User: I have two sequences to work from.
Target, a 4'-phosphopantetheinyl transferase from Pseudoscardovia radai: MGHDVVDVPAFAEQLAMPGTRFAARAFAPVELRQCEERAARAGDGTAVHLAARWAGKEAVLKAWSEALGPGEAPYTIDDFPWRDVRIVEDARHRPRVMLTPAVEARLPFPIRWHVSLSHDGAVASAFVVAERLA
Binder, a 94-residue minibinder and the first reference: SKELEKFAKKKGFSKELVKSFKELLALIENGDATVDDIAELIKKLAKKNGLSLKEFVELFEEFFGFVKGKMENLSLVYFLTARWHKAKVEIEKQ
Where does the binder sit, and how are changes to it judged?

Model: The binder lays its helices 4 and 5, and the loop between them, on the target. The site includes the target's Val6 to Gln14, the Met17 to Thr20 loop, Arg21 to Ala26, Trp54, Glu58, Ile77, Asp78 and Trp82. On helix 5, the binder's Leu74 and Val77 meet the target's Phe22, Tyr78 reaches Val6, Asp7, Ala10 and Phe11, and His85 and Lys88 approach Glu13. On helix 4, Phe64 and Lys68 lie by Met17. All of this is computed, not measured: the structures are models, and the effect of each sequence change is inferred from how a structure prediction model rates the interface.

User: Start with Phe64Ala on helix 4 and Val77Glu on helix 5. What does that variant do?

Model: It is predicted to diminish binding, so the reference stays. Phe64 rests on the target's Met17, and Ala64 has no lasting contact. Val77 sits against the target's Phe22; Glu77 turns instead to Gln14 and Thr20, with hydrogen bonds to both. A likely reason is that two greasy contacts are given up for polar ones. The edits came together, so the blame can't be divided.

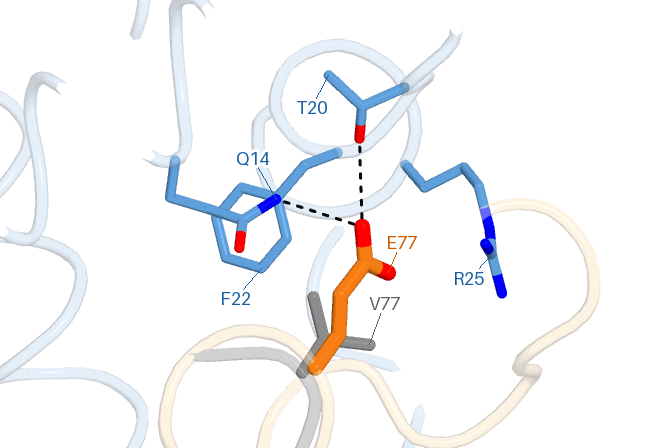
Val77Glu with the target's Gln14, Thr20, Phe22 and Arg25; the old side chain is gray, the new one orange and the target blue. Here and below, any dashes link polar atoms that lie close in one sampled model; only those that persist from model to model count as bonds in the text.

User: Now two helix 5 edits on the same reference: Tyr78Ala and His85Ile.

Model: This variant is expected to be a much weaker binder, and the reference is kept. Tyr78 packs against the target's Val6, Ala10 and Phe11, and its side chain hydrogen-bonds to the backbone of Asp7. His85 covers Pro9 and Ala10 and hydrogen-bonds to Glu13. With both replaced, the model can't place the binder reliably, so new contacts can't be read. Ala78 is too small to fill the tyrosine's space and has no polar group to replace its bond, which probably contributes.

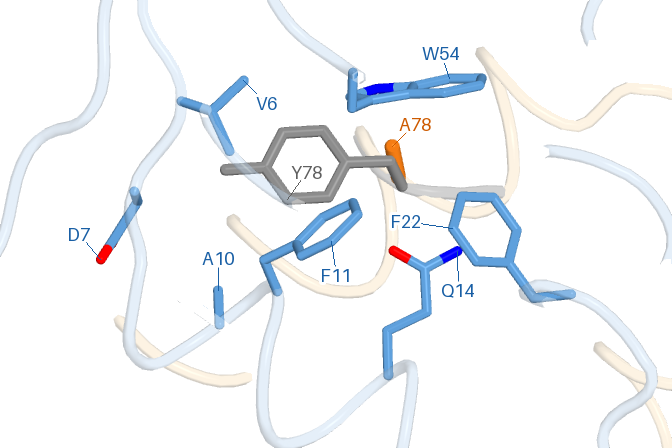
Tyr78Ala beside the target's Val6, Asp7, Ala10, Phe11, Gln14, Phe22 and Trp54.

User: What about Gly69Ala, near the end of helix 4, with Tyr78Glu?

Model: Binding is predicted to diminish greatly, and the reference is unchanged. Gly69 only brushes the target's Gly19, Thr20 and Arg25, while Tyr78 holds the Val6, Ala10 and Phe11 pocket and bonds to Asp7. Again no dependable placement emerges. Glu78 would bring a negative charge to a largely greasy pocket beside an aspartate, a plausible cause, though Gly69Ala isn't tested alone.

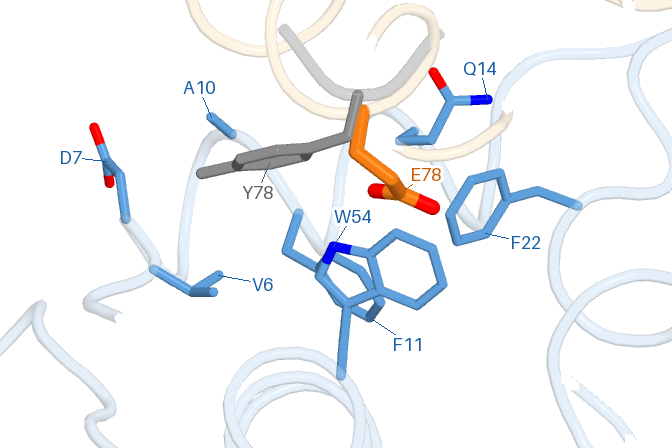
Tyr78Glu, laid onto the earlier design's pose, with the target's Val6, Asp7, Ala10, Phe11, Gln14, Phe22 and Trp54.

User: Next, Phe64Met on helix 4 and Glu72Val in the loop before helix 5.

Model: A weaker binder is expected, so neither edit is carried forward. Met64 is still greasy but loses the steady contact Phe64 makes with the target's Met17. Residue 72 lies lightly against the target's Arg25 and Asp78 both before and after. Trp84's hydrogen bond to the target's Glu13 also disappears. The lost Met17 contact may matter, but the pair doesn't isolate it.

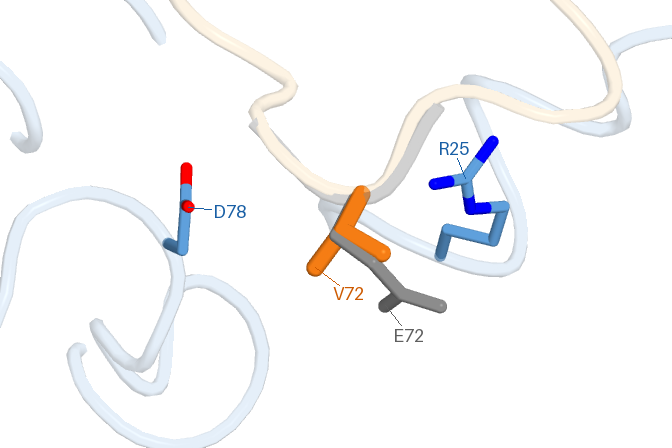
Glu72Val near the target's Arg25 and Asp78.

User: Farther along helix 5, try His85Tyr and Lys88Glu.

Model: That pair is predicted to diminish binding by a large margin; the reference holds. His85 packs on the target's Pro9 and Ala10 and hydrogen-bonds to Glu13, while Lys88 forms a salt bridge with the same Glu13. The variant has no trustworthy predicted placement. Lys88Glu reverses an attractive charge into one that should repel Glu13, a likely part of the trouble.

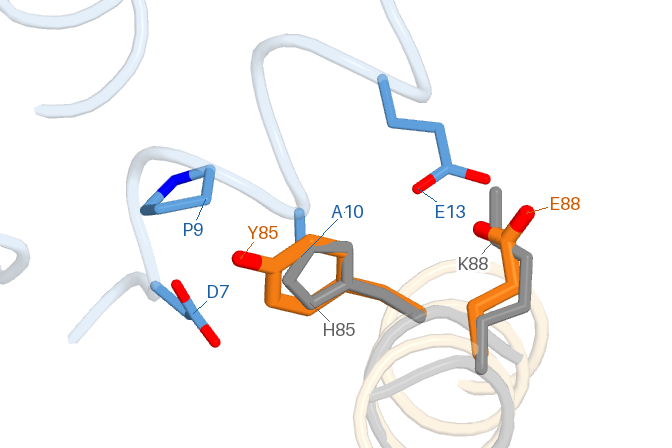
His85Tyr and Lys88Glu, laid onto the earlier design's pose, with the target's Asp7, Pro9, Ala10 and Glu13.

User: Leu74Met and Tyr78Trp, both on helix 5?

Model: This one is expected to be a weaker binder, though the drop is not a large one. The reference remains. Met74 keeps Leu74's contacts with the target's Phe22, Arg25, Ala26 and Trp82. Trp78 still covers Val6, Ala10 and Phe11 and adds Trp54, but the hydrogen bond to Asp7's backbone is gone. Trp84's bond to Glu13 is lost too. Another large aromatic seems to fill the pocket without replacing tyrosine's polar contact.

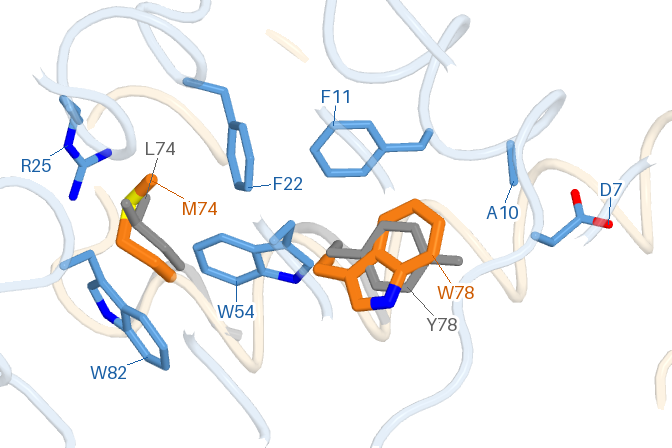
Leu74Met and Tyr78Trp with the target's Asp7, Ala10, Phe11, Phe22, Arg25, Trp54 and Trp82.

User: Now Gly69Asn at the end of helix 4 and Met71Gln in the loop.

Model: This variant is predicted to boost binding, and it becomes the new reference, with Asn69 and Gln71 carried forward. Gly69 barely met the target; Asn69's side chain hydrogen-bonds to the backbone of Gly19. Residue 71 uses its own backbone to bond to the target's Arg25, and that survives the edit. Some packing by Phe64 and Lys68 on the Met17 to Thr20 loop is lost. The new asparagine bond may help, but Met71Gln can't be ruled out as the source.

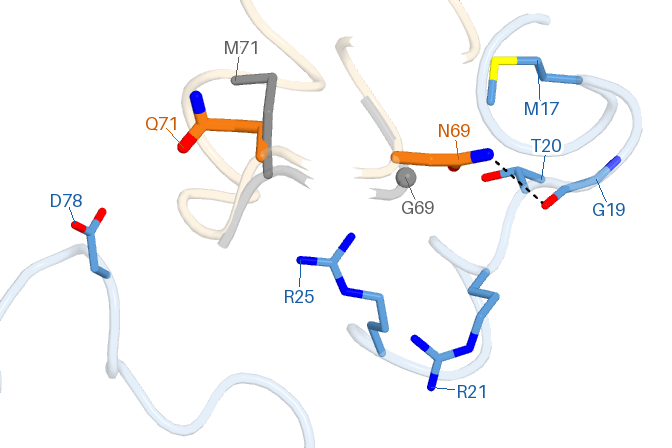
Gly69Asn and Met71Gln by the target's Met17, Gly19, Thr20, Arg21, Arg25 and Asp78.

User: From that reference, what happens with Asn69Gly, which restores the original glycine, plus Ser75Arg on helix 5?

Model: Binding is predicted to diminish, so Asn69 and Ser75 stay. Gly69 gives up the bond to the target's Gly19. Ser75 hydrogen-bonds to Glu58 and packs on Trp82; Arg75 makes a salt bridge with Glu58 and also touches Leu61, Ile77 and Trp82. The extra arginine contacts don't compensate overall. Losing the asparagine's bond could be why, but the larger side chain at 75 may also cost something.

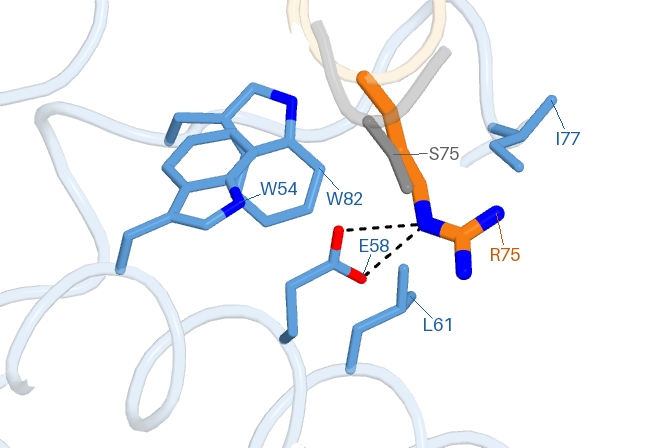
Ser75Arg with the target's Trp54, Glu58, Leu61, Ile77 and Trp82.

User: Glu61Asp on helix 4, together with Asn73Tyr in the loop?

Model: A much weaker binder is expected, and the reference stands. Glu61 sits near the target's Glu13, a like charge, and Asn73 packs on Ile77. Once both change, the predicted placement is too uncertain to interpret. Asp61 keeps the negative charge, so charge alone doesn't explain the loss; the bulk of Tyr73 is a possible factor, not an isolated one.

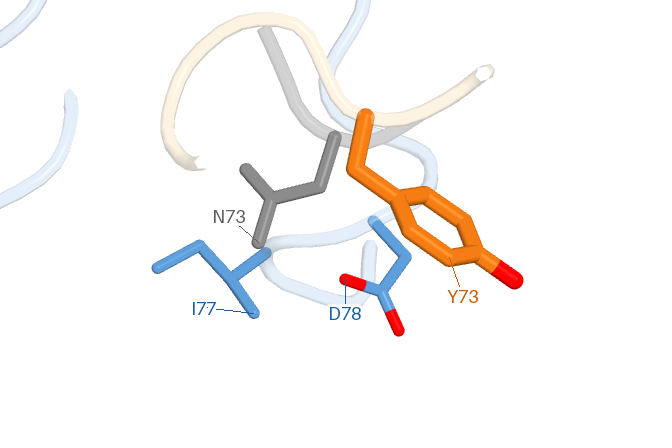
Asn73Tyr near the target's Ile77 and Asp78.

User: If Glu61 is close to a like charge, how does Glu61Arg do, paired with Glu72Met in the loop?

Model: It is expected to be a weaker binder, despite contacts that look favorable. The reference is retained. Arg61 forms a salt bridge with the target's Glu13 and packs on Met17 and Pro18. Met72 still touches Asp78 and removes a like charge there. Asn69 even gains a bond to the backbone of Arg21. The contacts don't explain the drop.

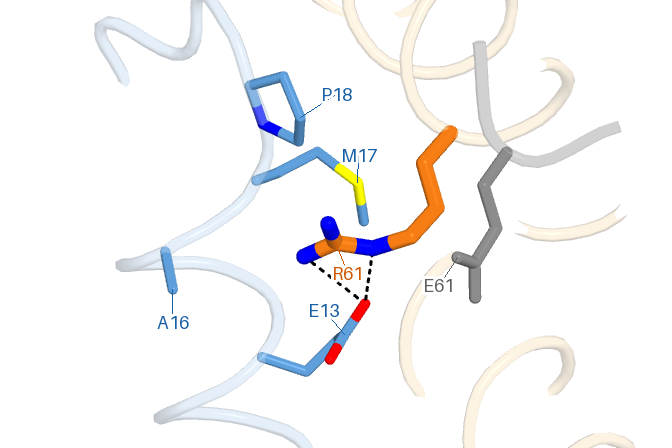
Glu61Arg with the target's Glu13, Ala16, Met17 and Pro18.

User: Two more on helix 5: Leu74Phe and Lys88Glu.

Model: Predicted binding falls sharply, leaving the reference in place. Leu74 fits among the target's Phe22, Arg25, Ala26, Trp54 and Trp82, and Lys88 pairs with Glu13. The model finds no placement it can support for the variant. Lys88Glu again sets like charges against each other, the likelier problem, but Phe74 may also be too large for its spot.

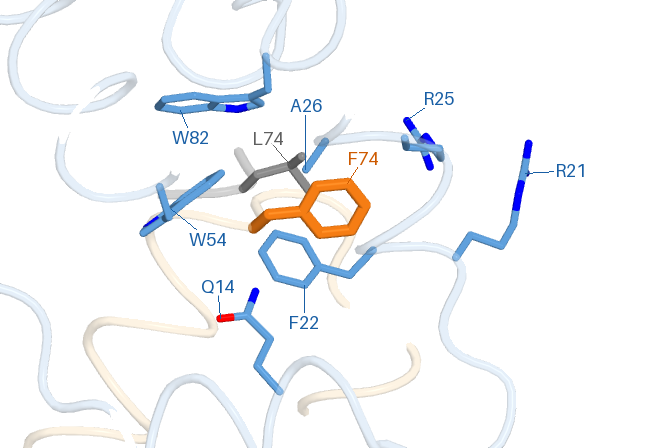
Leu74Phe surrounded by the target's Gln14, Arg21, Phe22, Arg25, Ala26, Trp54 and Trp82.

User: Try Asp37Gln on helix 3 with Leu74Pro at the start of helix 5.

Model: Binding is predicted to stay about the same, so the reference isn't replaced. Residue 37 has no steady contact with the target in either form. Pro74 keeps every contact of Leu74: Phe22, Arg25, Ala26, Trp54 and Trp82. Nearby, Asn73 trades Ile77 for a hydrogen bond to Trp82. Proline is compact and nonpolar, which may be why it's tolerated here.

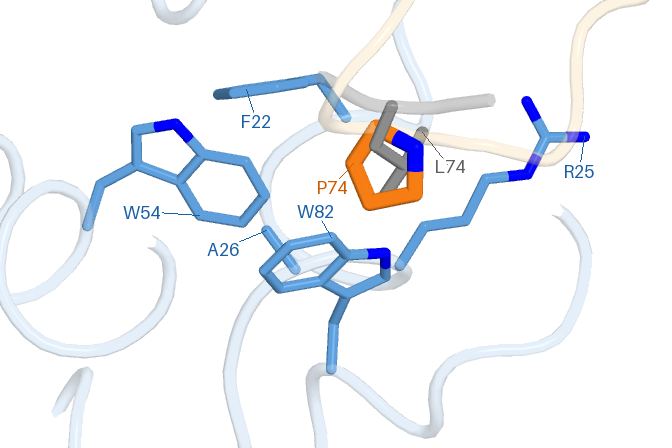
Leu74Pro with the target's Phe22, Arg25, Ala26, Trp54 and Trp82.

User: And His85Phe with Lys88Glu?

Model: The variant is expected to bind far more weakly, and the reference is kept. The whole predicted pose shifts. Phe85 leaves the target's Pro9, Ala10 and Glu13 and lands among Phe22, Arg25, Trp54 and Trp82. Glu88 has no steady contact, so the salt bridge to Glu13 is gone. Losing both polar links to Glu13 probably loosens this end of helix 5.

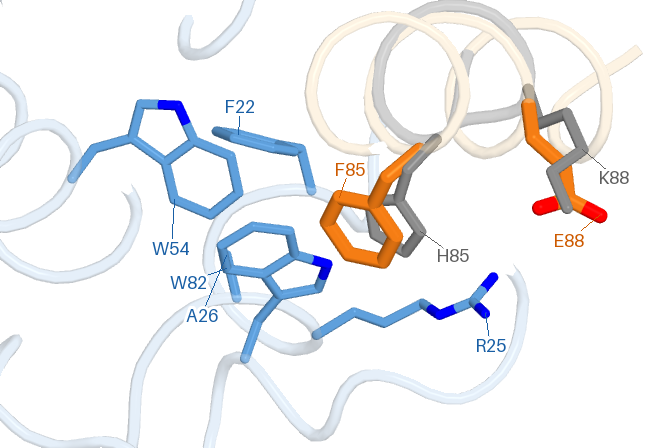
His85Phe and Lys88Glu, with the old binder laid onto the new pose, near the target's Phe22, Arg25, Ala26, Trp54 and Trp82.

User: What does Gln71Arg in the loop do alongside Tyr78Arg on helix 5?

Model: It is predicted to diminish binding strongly; Gln71 and Tyr78 remain in the reference. Gln71's backbone bonds to the target's Arg25, and Tyr78 packs on Val6 and Phe11 while bonding to Asp7's backbone. No clear placement is predicted for the variant. A charged arginine is a poor match for tyrosine's greasy surroundings, though Gln71Arg also puts a positive charge near Arg25.

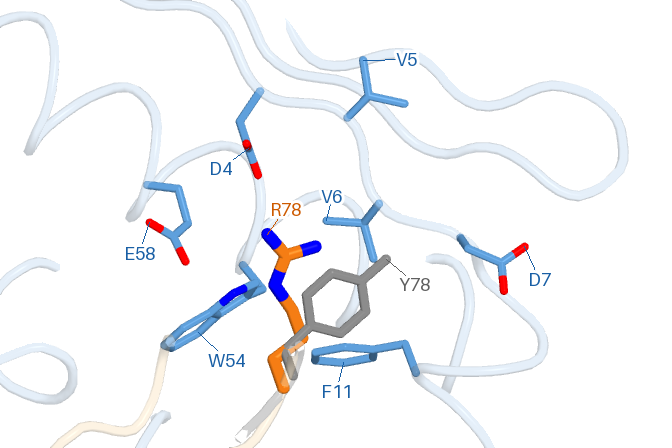
Tyr78Arg near the target's Asp4, Val5, Val6, Asp7, Phe11, Trp54 and Glu58.

User: Leu74Pro returns, this time with Val77Ser.

Model: Here a weaker binder is expected, and the reference stays as it was. Pro74 again keeps all of leucine's contacts. Val77 packs on the target's Gln14 and Phe22, whereas Ser77 keeps only a hydrogen bond to Gln14. Since Leu74Pro made little difference beside Asp37Gln, suspicion falls on Val77Ser: serine is smaller and more polar, and it loses Phe22.

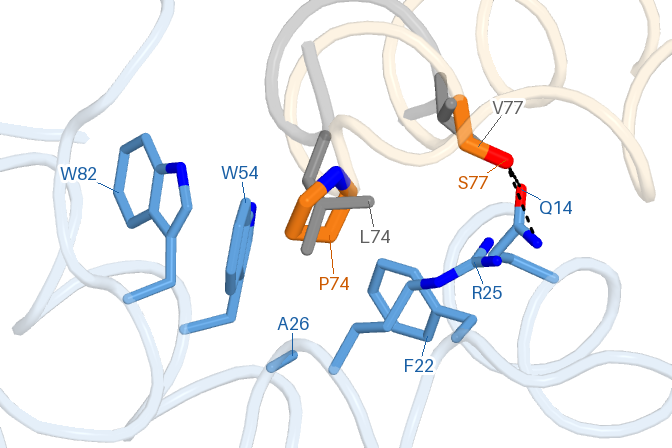
Leu74Pro and Val77Ser with the target's Gln14, Phe22, Arg25, Ala26, Trp54 and Trp82.

User: Asn69Tyr on helix 4 and Tyr78Val on helix 5?

Model: Binding is predicted to suffer a large loss, so neither is adopted. Tyr69 swaps the hydrogen bond to Gly19 for packing on the target's Arg21. Val78 touches Phe11, Phe22 and Trp54, but loses Val6 and the bond to Asp7. His85's bond to Glu13 goes as well. Valine is greasy enough for the pocket, yet it lacks tyrosine's ring and hydroxyl, which may explain much of the drop.

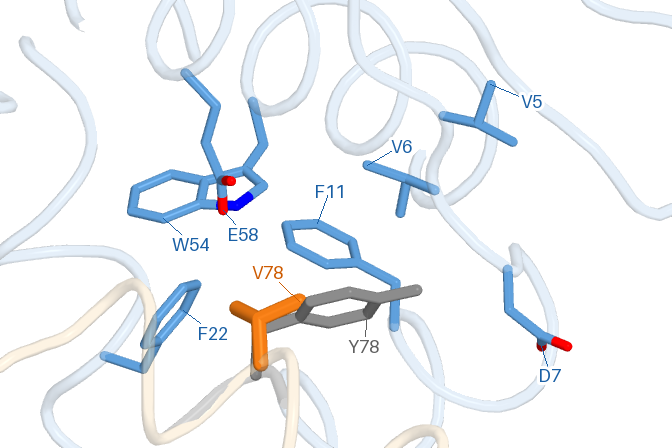
Tyr78Val with the target's Val5, Val6, Asp7, Phe11, Phe22, Trp54 and Glu58.

User: Asn73Glu in the loop, and His85Tyr again, now with Lys88 left alone.

Model: A weaker binder is expected, but the fall is smaller than when His85Tyr came with Lys88Glu. The reference is unchanged. Glu73 still packs on the target's Ile77. Tyr85 still covers Pro9 and Ala10 but no longer bonds to Glu13, and Ser75's bond to Glu58 is also lost. Those missing polar contacts may outweigh the retained packing.

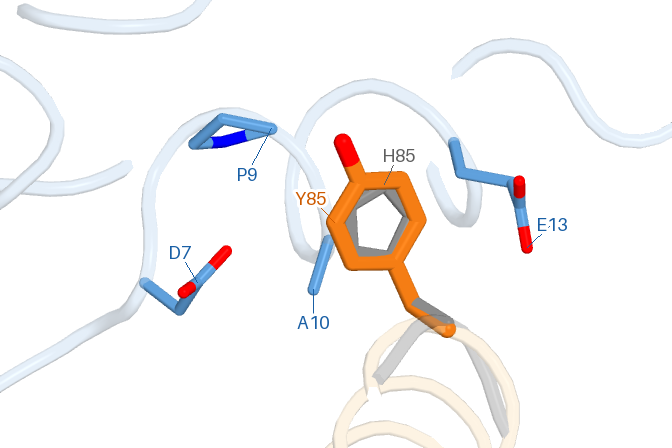
His85Tyr near the target's Asp7, Pro9, Ala10 and Glu13.

User: Lys68Gln on helix 4 and Ala82Lys on helix 5?

Model: This variant is predicted to boost binding by a large margin. It becomes the reference, so Gln68 and Lys82 are carried forward. Gln68 keeps Lys68's hydrogen bond to the target's Gln14, and its backbone now bonds to Arg25. Ala82 barely reached Ala10; the longer Lys82 packs on it. Glu61 gains contact with Met17 and Pro18, and Phe64 with Met17. The added contacts fit the direction of the change but don't account for its size, and neither edit can claim it alone.

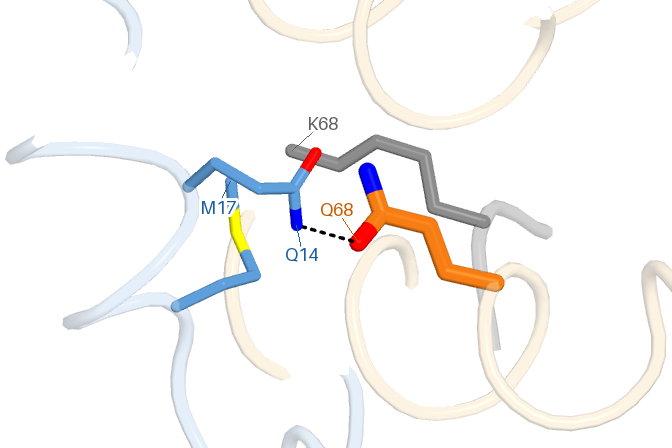
Lys68Gln with the target's Gln14 and Met17.

User: On this newer reference, what about Gly65Phe on helix 4 with Tyr78Met on helix 5?

Model: It is expected to be a far weaker binder, so the reference keeps Gly65 and Tyr78. Phe65 packs on the target's Gln14 and Met17, where glycine made only light contact, but Glu61 and Phe64 lose their hold on that loop. Met78 touches Phe11, Gln14, Phe22 and Trp54, yet gives up Val6, Ala10 and the bond to Asp7. Methionine is greasy but can't replace tyrosine's polar contact.

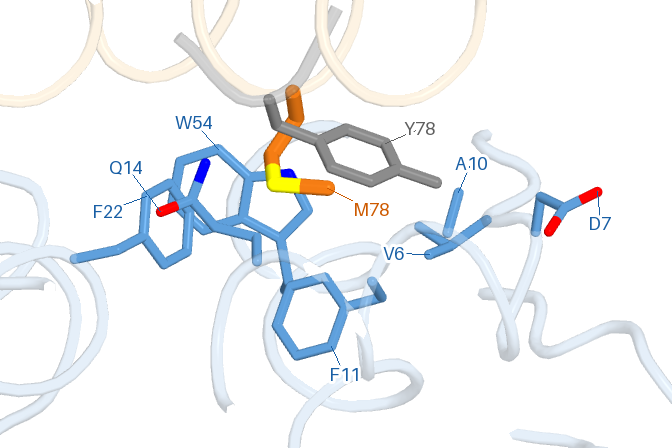
Tyr78Met with the target's Val6, Asp7, Ala10, Phe11, Gln14, Phe22 and Trp54.

User: Which design comes out best, and what does this target seem to want from a binder?

Model: The best prediction belongs to the starting design plus Gly69Asn, Met71Gln, Lys68Gln and Ala82Lys, expected to be a far stronger binder than the start.
Best design: SKELEKFAKKKGFSKELVKSFKELLALIENGDATVDDIAELIKKLAKKNGLSLKEFVELFEEFFGFVQNKQENLSLVYFLTKRWHKAKVEIEKQ

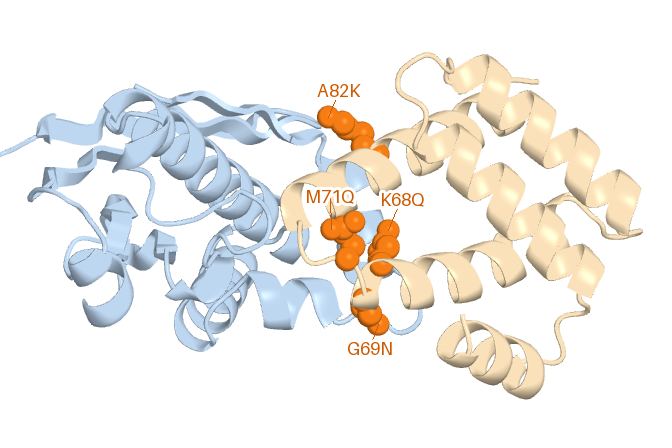
The whole complex, with the target pale blue, the binder pale orange, and the side chains that differ from the start, at 68, 69, 71 and 82, as orange spheres.

The predictions favor tyrosine at 78 most consistently. It fills the pocket around the target's Val6, Ala10 and Phe11 and bonds to Asp7's backbone. Ala, Glu, Arg, Val and Met all appear in much weaker variants, and Trp in a less severe one, though always with a second edit.

Around the target's Glu13, they favor His85 and a positive Lys88. Every variant with Glu88 falls far, but each also changes a neighbor. Toward Phe22, a compact greasy residue suits 77, and 74 accepts leucine or, apparently, proline. Phe64 suits Met17 better than Ala or Met does, again judging from paired edits.

Polar side chains look useful at the edge: Asn69 for Gly19, Gln68 for Gln14, and Ser75 for Glu58. Gln71 and Lys82 belong to the improved pairs, but their own shares are unknown.

What to avoid, on these predictions, is a charge in tyrosine's pocket, an acid at 88 facing Glu13, or a polar residue at 77. Nor should a new contact be taken as a gain in itself: Arg61 and Arg75 both form salt bridges, yet their variants are predicted to bind less well.